Designing a minibinder against shikimate kinase

The starting design is a small helical protein that rests mainly its second and third helices, and the loop after them, against shikimate kinase. All structures here are models, and all binding outcomes are predicted from them rather than measured.

Target sequence: MNIALIGFMGTGKTTVGKKLASRLNYKFVDLDQEIVAEDGREICEIFAQAGEDYFRDLETRVTAKIAQKDKQVIATGGGVVLREENIKNLKKNGFLVLLQATPEEILERTKSDDDRPLLDVEEPLAKIKKMLEERAEKYNCTPYQINTTGLTINEVVAEIINNEELTSDN

Starting binder: MRWREILRNDEGLWRQVERILEMARRGEIESEEQFRRALIGLFYHALIDREEAERAYEEVRRELQ

Modelled complex:
Amino acid sequence: MNIALIGFMGTGKTTVGKKLASRLNYKFVDLDQEIVAEDGREICEIFAQAGEDYFRDLETRVTAKIAQKDKQVIATGGGVVLREENIKNLKKNGFLVLLQATPEEILERTKSDDDRPLLDVEEPLAKIKKMLEERAEKYNCTPYQINTTGLTINEVVAEIINNEELTSDN
Amino acid sequence: MRWREILRNDEGLWRQVERILEMARRGEIESEEQFRRALIGLFYHALIDREEAERAYEEVRRELQ
């Protein structure tokens, strides 16, 4: 069985994924790096030269290929959740785990940036909540969700390992 | 610059943005359309939100003046 990590950028999918793989004695796999290896170009070069539709088709094929293997922790790119085929392929032989943070943490991060307000609107917290609600539909593909707010990387990994459904052989 | 700070926990995305900027400085991205497509595609890949991806692109563009 595999564990695939999905979630917002900045939630530490790669760092959490590497530590989780080590703790489980699983292989760590970065799907974006597997895409690079398959195509021969960096992600940004693929977008520049071939465009988004080409990238999504490539991402789907690589996801299907990787998902057939076992005992992996898979760090996914953000686009994986855009296609139900990817979700289906990852679930055939694994679990999806969503890493997320609260709207309040996102607001505090943007407020402490000391730029002009990223959210120069009357209700910045409400806008962040709306953006997350719009993303929530795409992420509503798994019951395994971990709020990383206030947790260390080790604490996030521990929550995943302590979930008997995700690690039932232990 | 604030996008870099927001994105620093996602080292892969951070490096891809910096790679695009470096490629542009070296003249390896020679059209505005190619530059726009690369950045918007990359940000959309990370954010899963077209409006946010376009805003992020505009912020990068503004920093380049």
């Amino acid at each position: 069985m595999n564990i695939a990590l999905i979630g917002f950028m900045g939630t530490g999918k790669t760092t959490v994924g590497k530590k989780l793989a080590s703790r489980l004695n699983y292989k760590f796999v970065d799907l974006d790096q597997e895409i690079v290896a398959e195509d021969g170009r960096e992600i940004c070069e693929i977008f520049a030269q071939a465009g988004e539709d080409y990238f999504r088709d490539l991402e789907t094929r690589v996801t299907a290929k990787i998902a057939q293997k076992d005992k992996q922790v898979i760090a996914t790119g953000g686009g994986v959740v855009l296609r139900e085929e990817n979700i289906k392929n990852l679930k055939k032989n694994g679990f999806l785990v969503l890493l997320q943070a609260t709207p309040e943490e996102i607001l505090e991060r943007t407020k402490s940036d000391d730029d002009r307000p990223l959210l120069d609107v009357e209700e910045p917290l409400a806008k962040i909540k709306k953006m997350l609600e719009e993303r929530a539909e795409k992420y509503n593909c798994t019951p395994y969700q971990i709020n990383t707010t206030g947790l260390t990387i080790n604490e996030v990994v521990a929550e995943i390992i302590n979930n008997e459904e995700l690690t039932s052989d232990n | 610059m604030r996008w870099r700070e927001i994105l620093r926990n996602d080292e892969g995305l951070w490096r891809q943005v910096e790679r695009i900027l470096e490629m542009a400085r070296r003249g390896e991205i020679e059209s505005e359309e190619q530059f726009r497509r690369a950045l918007i595609g990359l940000f959309y890949h990370a954010l899963i939100d077209r409006e946010e991806a376009e805003r992020a692109y505009e912020e990068v563009r503004r920093e380049l003046q």

From the second helix, the binder's Gln16, Arg19, Ile20 and Met23 cover the target's Glu42 to Glu45. From the third, the binder's His45 hydrogen-bonds to the target's Asp32 and Arg56 and lies against its Phe47, Phe55 and Gly77. The following loop reaches the target's Met9, Leu82 and Arg135. Replacements are always in the binder, and each trial is built on and compared with the best design so far.

Trial 1. The first variant has isoleucine in place of Tyr44 and asparagine in place of Arg62, and it is predicted to bind about as tightly as the start. Tyr44 touches the target's Glu52 and Leu82, whereas isoleucine reaches only Glu52. Position 62 has no steady contact either way. New contacts near the binder's N-terminus may offset the loss. The starting design stays.

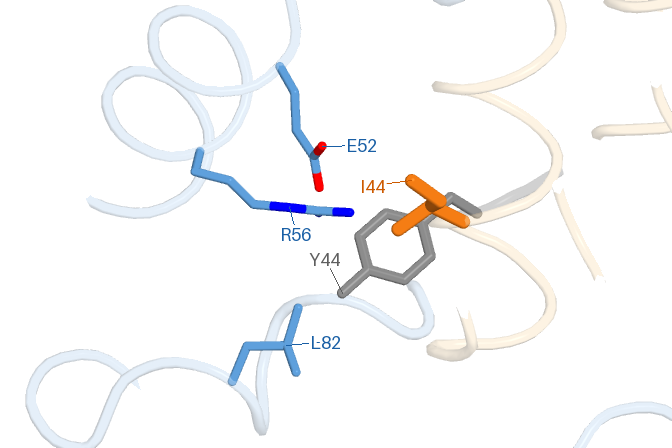
Isoleucine in place of Tyr44 near the target's Glu52, Arg56 and Leu82, with the old side chain gray, the new one orange and target residues blue. Each close-up shows one of several predicted models, with close polar atoms joined by dashes; a bond that most other predictions lack is treated as absent in the text.

Trial 2. For leucine in place of Asn9, the predicted result is improved binding. Asparagine has no steady partner, while leucine lies against the target's Gly10 and Thr110, probably giving the first helix a nonpolar foothold. The binder's Leu42 also gains contact with the target's Cys44 and Phe47. Leu9 is carried forward.

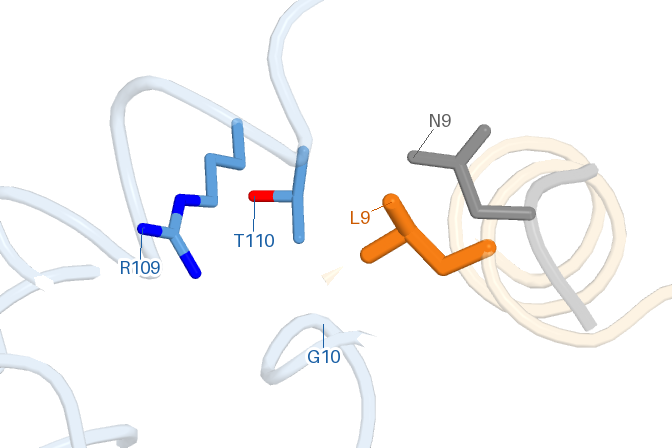
Leucine in place of Asn9 by the target's Gly10, Arg109 and Thr110, with the old binder laid onto the new pose.

Trial 3. Leucine in place of Met1, together with histidine in place of Arg62, greatly strengthens predicted binding. Contacts at these sites do not explain it: both residues at position 1 touch the target's Ile128, and position 62 still has no steady partner. Elsewhere, the binder's Arg8 gains a hydrogen bond to the backbone of the target's Thr110 and a salt bridge with its Asp115. Both replacements are kept, and the credit cannot be divided.

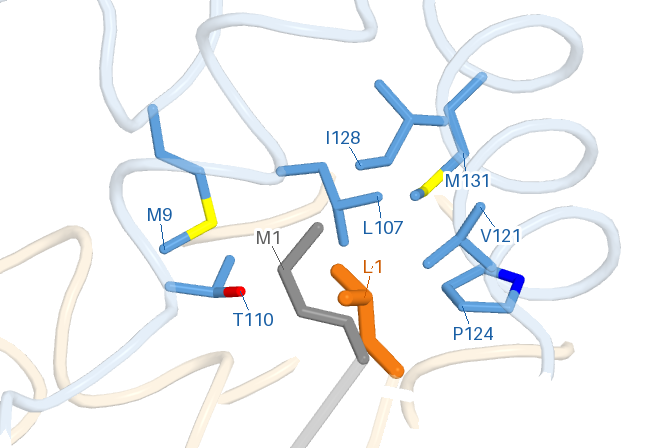
Leucine in place of Met1, amid target residues including Thr110, Ile128 and Met131.

Trial 4. With asparagine in place of Leu9 and aspartate in place of Glu52, the modelled complex is likely much looser. Leu9 by now nestles among the target's Met9, Gly10, Ile106, Arg109 and Thr110, and asparagine holds none of them. Binder position 52 trades a salt bridge with the target's Lys127 for one with Arg135, and the pose shifts. The result agrees with trial 2, though either replacement could contribute. Neither is kept.

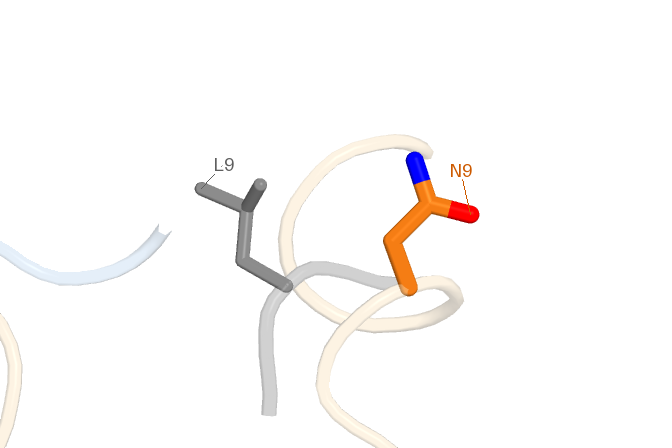
Asparagine in place of Leu9, with the old binder laid onto the new pose and no target residue near enough to draw.

Trial 5. With proline in place of Arg19, glycine in place of Leu47 and aspartate in place of Ile48, the binder's predicted hold is far weaker. The model cannot place this variant reliably. Previously, Arg19 paired with the target's Glu45, Leu47 touched its Met9 and Met131, and Ile48 its Gly78 and Leu82. A proline within a helix, or a charge beside nonpolar surface, could be responsible. All are discarded.

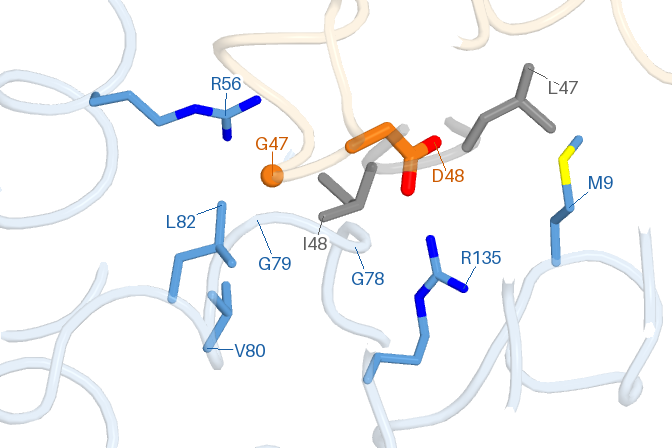
Aspartate in place of Ile48 and glycine in place of Leu47, laid onto the earlier pose near the target's Met9, Gly78, Leu82 and Arg135.

Trial 6. This variant carries glutamine in place of Ile6, glutamate in place of Gln16 and isoleucine in place of Asp49, and it is predicted to be a far looser binder. No trustworthy pose emerges. Ile6 had touched the target's Met9, and Asp49 its Met131. Gln16 had hydrogen-bonded to the target's Glu42 and the backbone of Ile43 and Cys44. Glutamate lacks the amide donor and may repel Glu42, though its effect is not isolated. Nothing is kept.

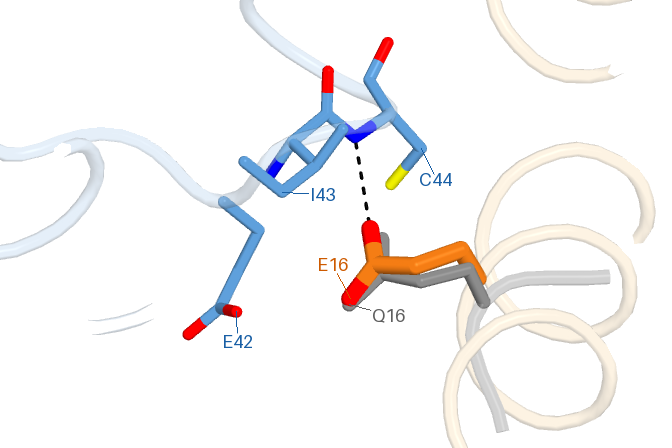
Glutamate in place of Gln16 beside the target's Glu42, Ile43 and Cys44.

Trial 7. For tyrosine in place of Leu47 and phenylalanine in place of Asp49, the prediction is poorer binding. Tyrosine retains leucine's contacts and adds packing against the target's Arg135. Phenylalanine removes a negative charge near the target's Glu134 but loses Met131. Two aromatic rings may suit this loop poorly, and neither is adopted.

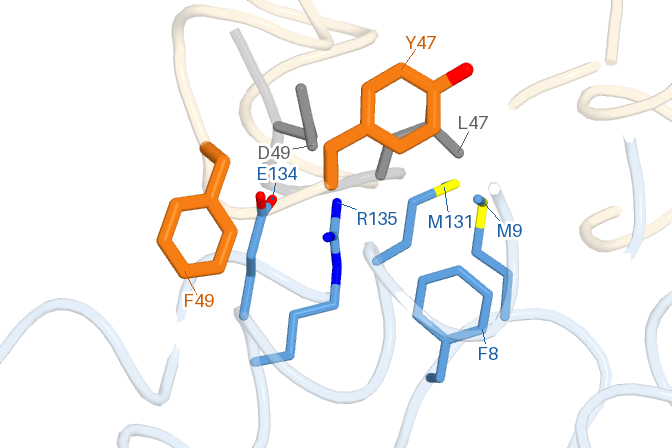
Tyrosine in place of Leu47 and phenylalanine in place of Asp49, near the target's Met9, Met131, Glu134 and Arg135.

Trial 8. Tyrosine in place of Arg8, with valine in place of Ala38, sharply weakens predicted binding. Tyrosine only grazes the target, giving up arginine's bonds to the target's Thr110 and Asp115. Valine extends alanine's contact with the target's Ala48 to Cys44 and Phe47, yet the binder's Arg19 loses its salt bridge. The lost polar bonds plausibly outweigh the added packing. Both replacements are dropped.

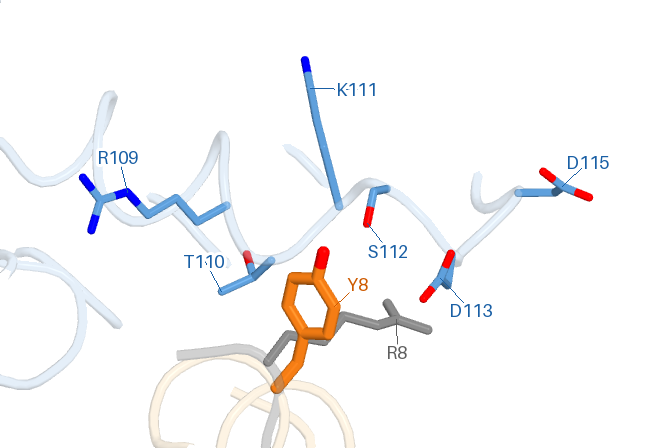
Tyrosine in place of Arg8 along the target's Arg109 to Asp113 and Asp115.

Trial 9. With arginine in place of Tyr44, the complex is expected to be much looser. Arginine forms a salt bridge with the target's Glu52 but leaves Leu82, and the binder's Leu1 and Arg8 lose packing too. Isoleucine also left Leu82 in trial 1 without evident cost, so the trouble may be putting a charge where a largely nonpolar side chain sat. Tyr44 stays.

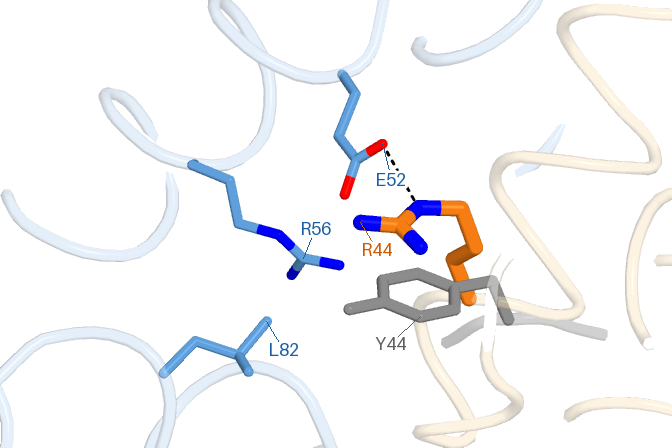
Arginine in place of Tyr44 near the target's Glu52, Arg56 and Leu82.

Trial 10. With tryptophan in place of Glu5, valine in place of Arg19 and serine in place of Glu51, the computed hold is much weaker. Tryptophan reaches the target's Ile128, while the binder's Leu1 loses that contact. Valine and serine give up salt bridges with the target's Glu45 and Lys130, respectively, which may account for part of the decline. None goes forward.

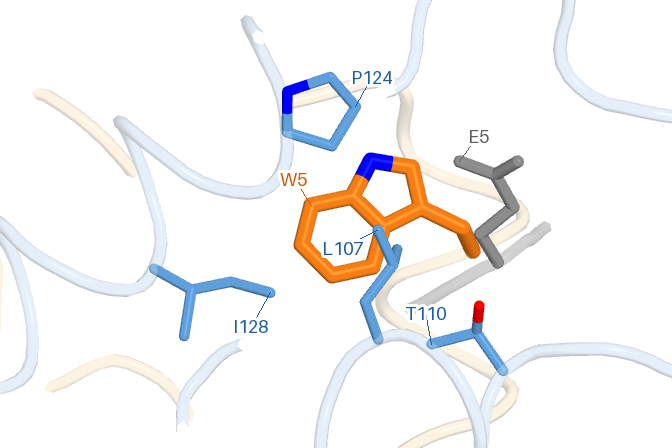
Tryptophan in place of Glu5 among the target's Leu107, Thr110, Pro124 and Ile128.

Trial 11. Here we evaluate asparagine in place of Glu5, asparagine in place of Met23 and methionine in place of Leu42, and the predicted binder is far looser. Asn5 still touches the target's Thr110, and Met42 keeps leucine's partners, the target's Ile43, Cys44 and Phe47. The shorter Asn23, however, loses the target's Glu45, and the binder's first helix sheds contacts. The cause cannot be singled out, and all are rejected.

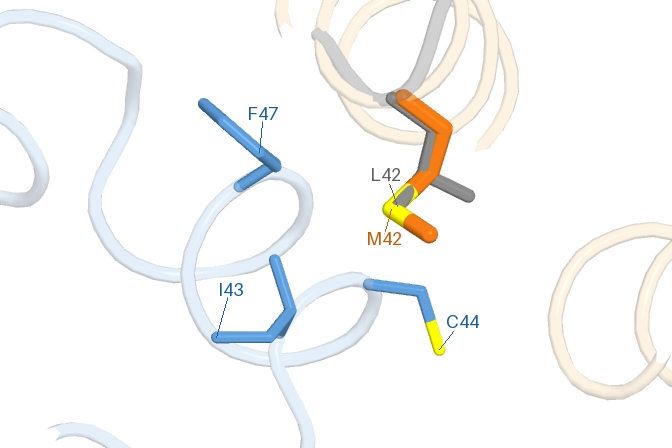
Methionine in place of Leu42 beside the target's Ile43, Cys44 and Phe47.

Trial 12. For phenylalanine in place of Leu9 and asparagine in place of Arg19, the forecast is much poorer binding. Phenylalanine keeps the target's Arg109 and Thr110 but loses Met9, Gly10 and Ile106, suggesting that shape matters here as well as hydrophobicity. Asn19 touches only the target's Cys44, forfeiting the salt bridge. Neither is retained.

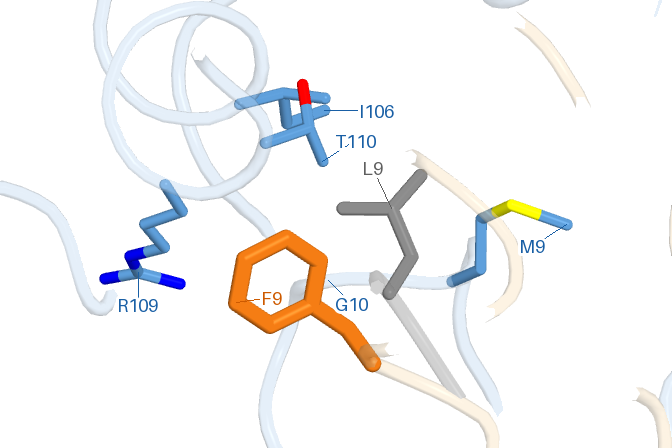
Phenylalanine in place of Leu9 near the target's Met9, Gly10, Ile106, Arg109 and Thr110.

Trial 13. Proline in place of Asp49 weakens predicted binding. It keeps contact with the target's Met131 and lies against Glu134 without aspartate's like charge, but the binder's Leu47 loses the target's Met9 and Met131. A stiffer backbone may reposition that neighbour. The best design so far is unchanged.

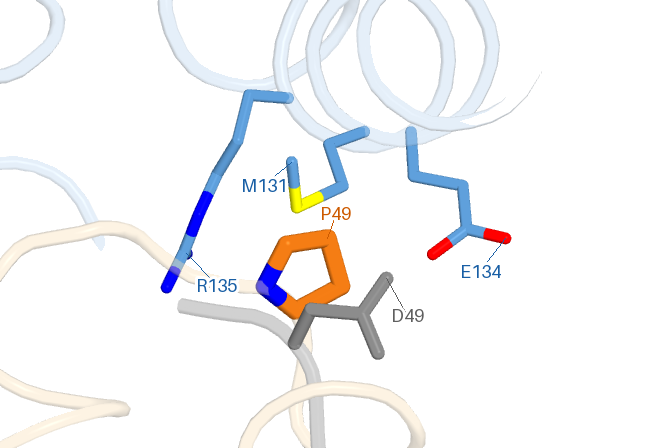
Proline in place of Asp49 by the target's Met131, Glu134 and Arg135.

Trial 14. With aspartate in place of Glu5 and glutamine in place of Tyr44, the modelled complex is likely far looser. Aspartate loses the target's Thr110, and the binder's Arg8 loses its salt bridge. Glutamine hydrogen-bonds to the target's Glu52 but leaves Leu82. As in trial 9, a polar bond seems a poor substitute at position 44, although two changes are mixed here. Both are set aside.

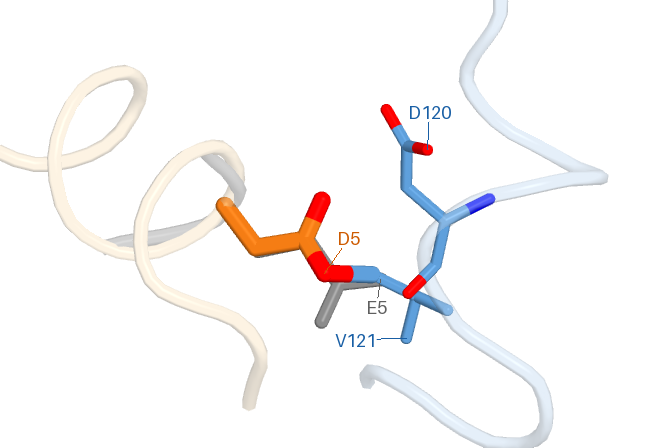
Aspartate in place of Glu5 near the target's Asp120 and Val121, with the old binder laid onto the new pose.

Trial 15. With glycine in place of Leu47, proline in place of Asp49 and tyrosine in place of Ala56, the predicted hold is stronger. Glycine makes only faint contact, proline lies against the target's Met131 and Glu134, and tyrosine reaches Met131 where alanine had no steady partner. The binder's Ile48 leaves the target's Gly78 and Leu82, and Tyr44 gains a backbone hydrogen bond to the target's Arg135. Since proline alone was unfavourable, flexible glycine may accommodate it, or tyrosine may outweigh its cost. All three are carried forward.

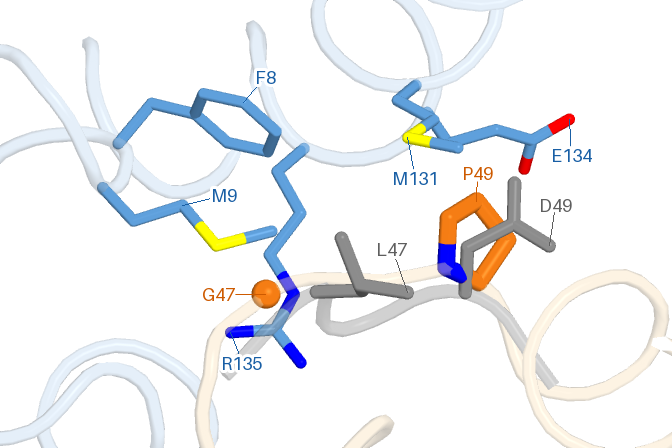
Glycine in place of Leu47 and proline in place of Asp49, near the target's Phe8, Met9, Met131, Glu134 and Arg135.

Trial 16. With proline in place of Ala38, the binder is predicted to be looser. Proline adds the target's Phe47 to the existing Ala48 contact, but the binder's Met23 and Gln34 lose their packing. Proline may distort the helix, or, like valine in trial 8, be too bulky here. Ala38 stays.

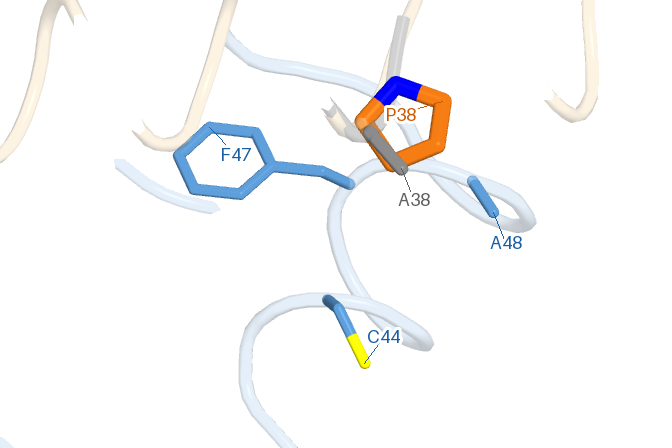
Proline in place of Ala38 facing the target's Cys44, Phe47 and Ala48.

Trial 17. For aspartate in place of Leu9, glutamine in place of Asp10 and arginine in place of Glu52, predicted binding is far poorer. The model settles on no dependable pose. Asp10 had touched the target's Met9. Aspartate would put a charge into Leu9's niche, and arginine would oppose the target's Lys127, which glutamate had paired with. Either could be costly, and none of the three is kept.

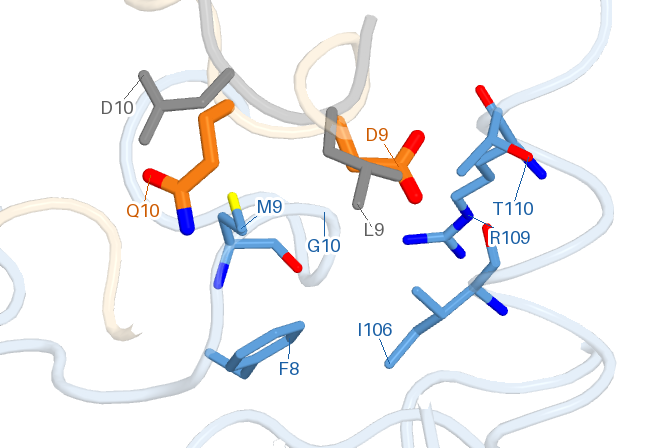
Aspartate in place of Leu9 and glutamine in place of Asp10, laid onto the earlier pose near the target's Met9, Gly10, Ile106 and Thr110.

Trial 18. Valine in place of Ile6 leaves predicted binding essentially unchanged. Both side chains touch the target's Met9, so isoleucine's extra carbon appears dispensable. Ile6 is retained.

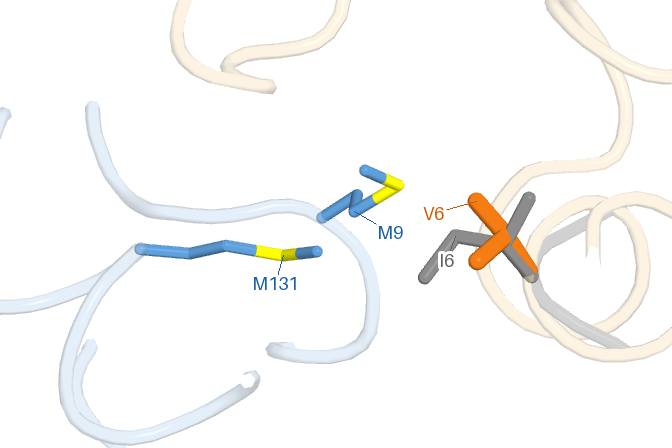
Valine in place of Ile6 near the target's Met9 and Met131.

The best design overall comes from trial 15. It carries Leu1, Leu9, Gly47, Pro49, Tyr56 and His62, and is predicted to bind far better than the start.

Final binder: LRWREILRLDEGLWRQVERILEMARRGEIESEEQFRRALIGLFYHAGIPREEAERYYEEVRHELQ

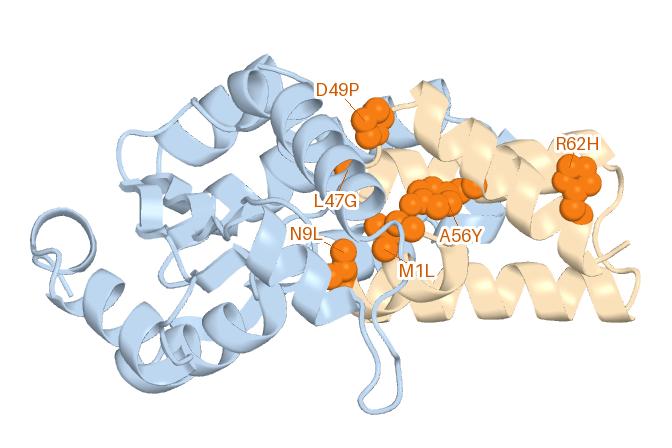
The final complex, with the target pale blue, the binder pale orange and side chains that differ from the start as orange spheres.

The predictions favor a binder that grips several patches of this target. On the first helix, they favor leucine at position 9, between the target's Met9, Ile106 and Thr110, and arginine at 8, paired with the target's Asp115. Position 6 accepts isoleucine or valine. On the second helix, they favor keeping Gln16 and Arg19 opposite the target's Glu42 and Glu45, although neither was replaced alone. The third helix appears to want a small alanine at 38 and a largely nonpolar residue at 44, while His45 is richly connected but untested. Around the target's Met131, the predictions favor Gly47, Pro49 and Tyr56 as a set, with the binder's Glu52 facing the target's Lys127. They argue against polar or aromatic residues at 9, proline within these helices, and trading established packing at 44 for a salt bridge.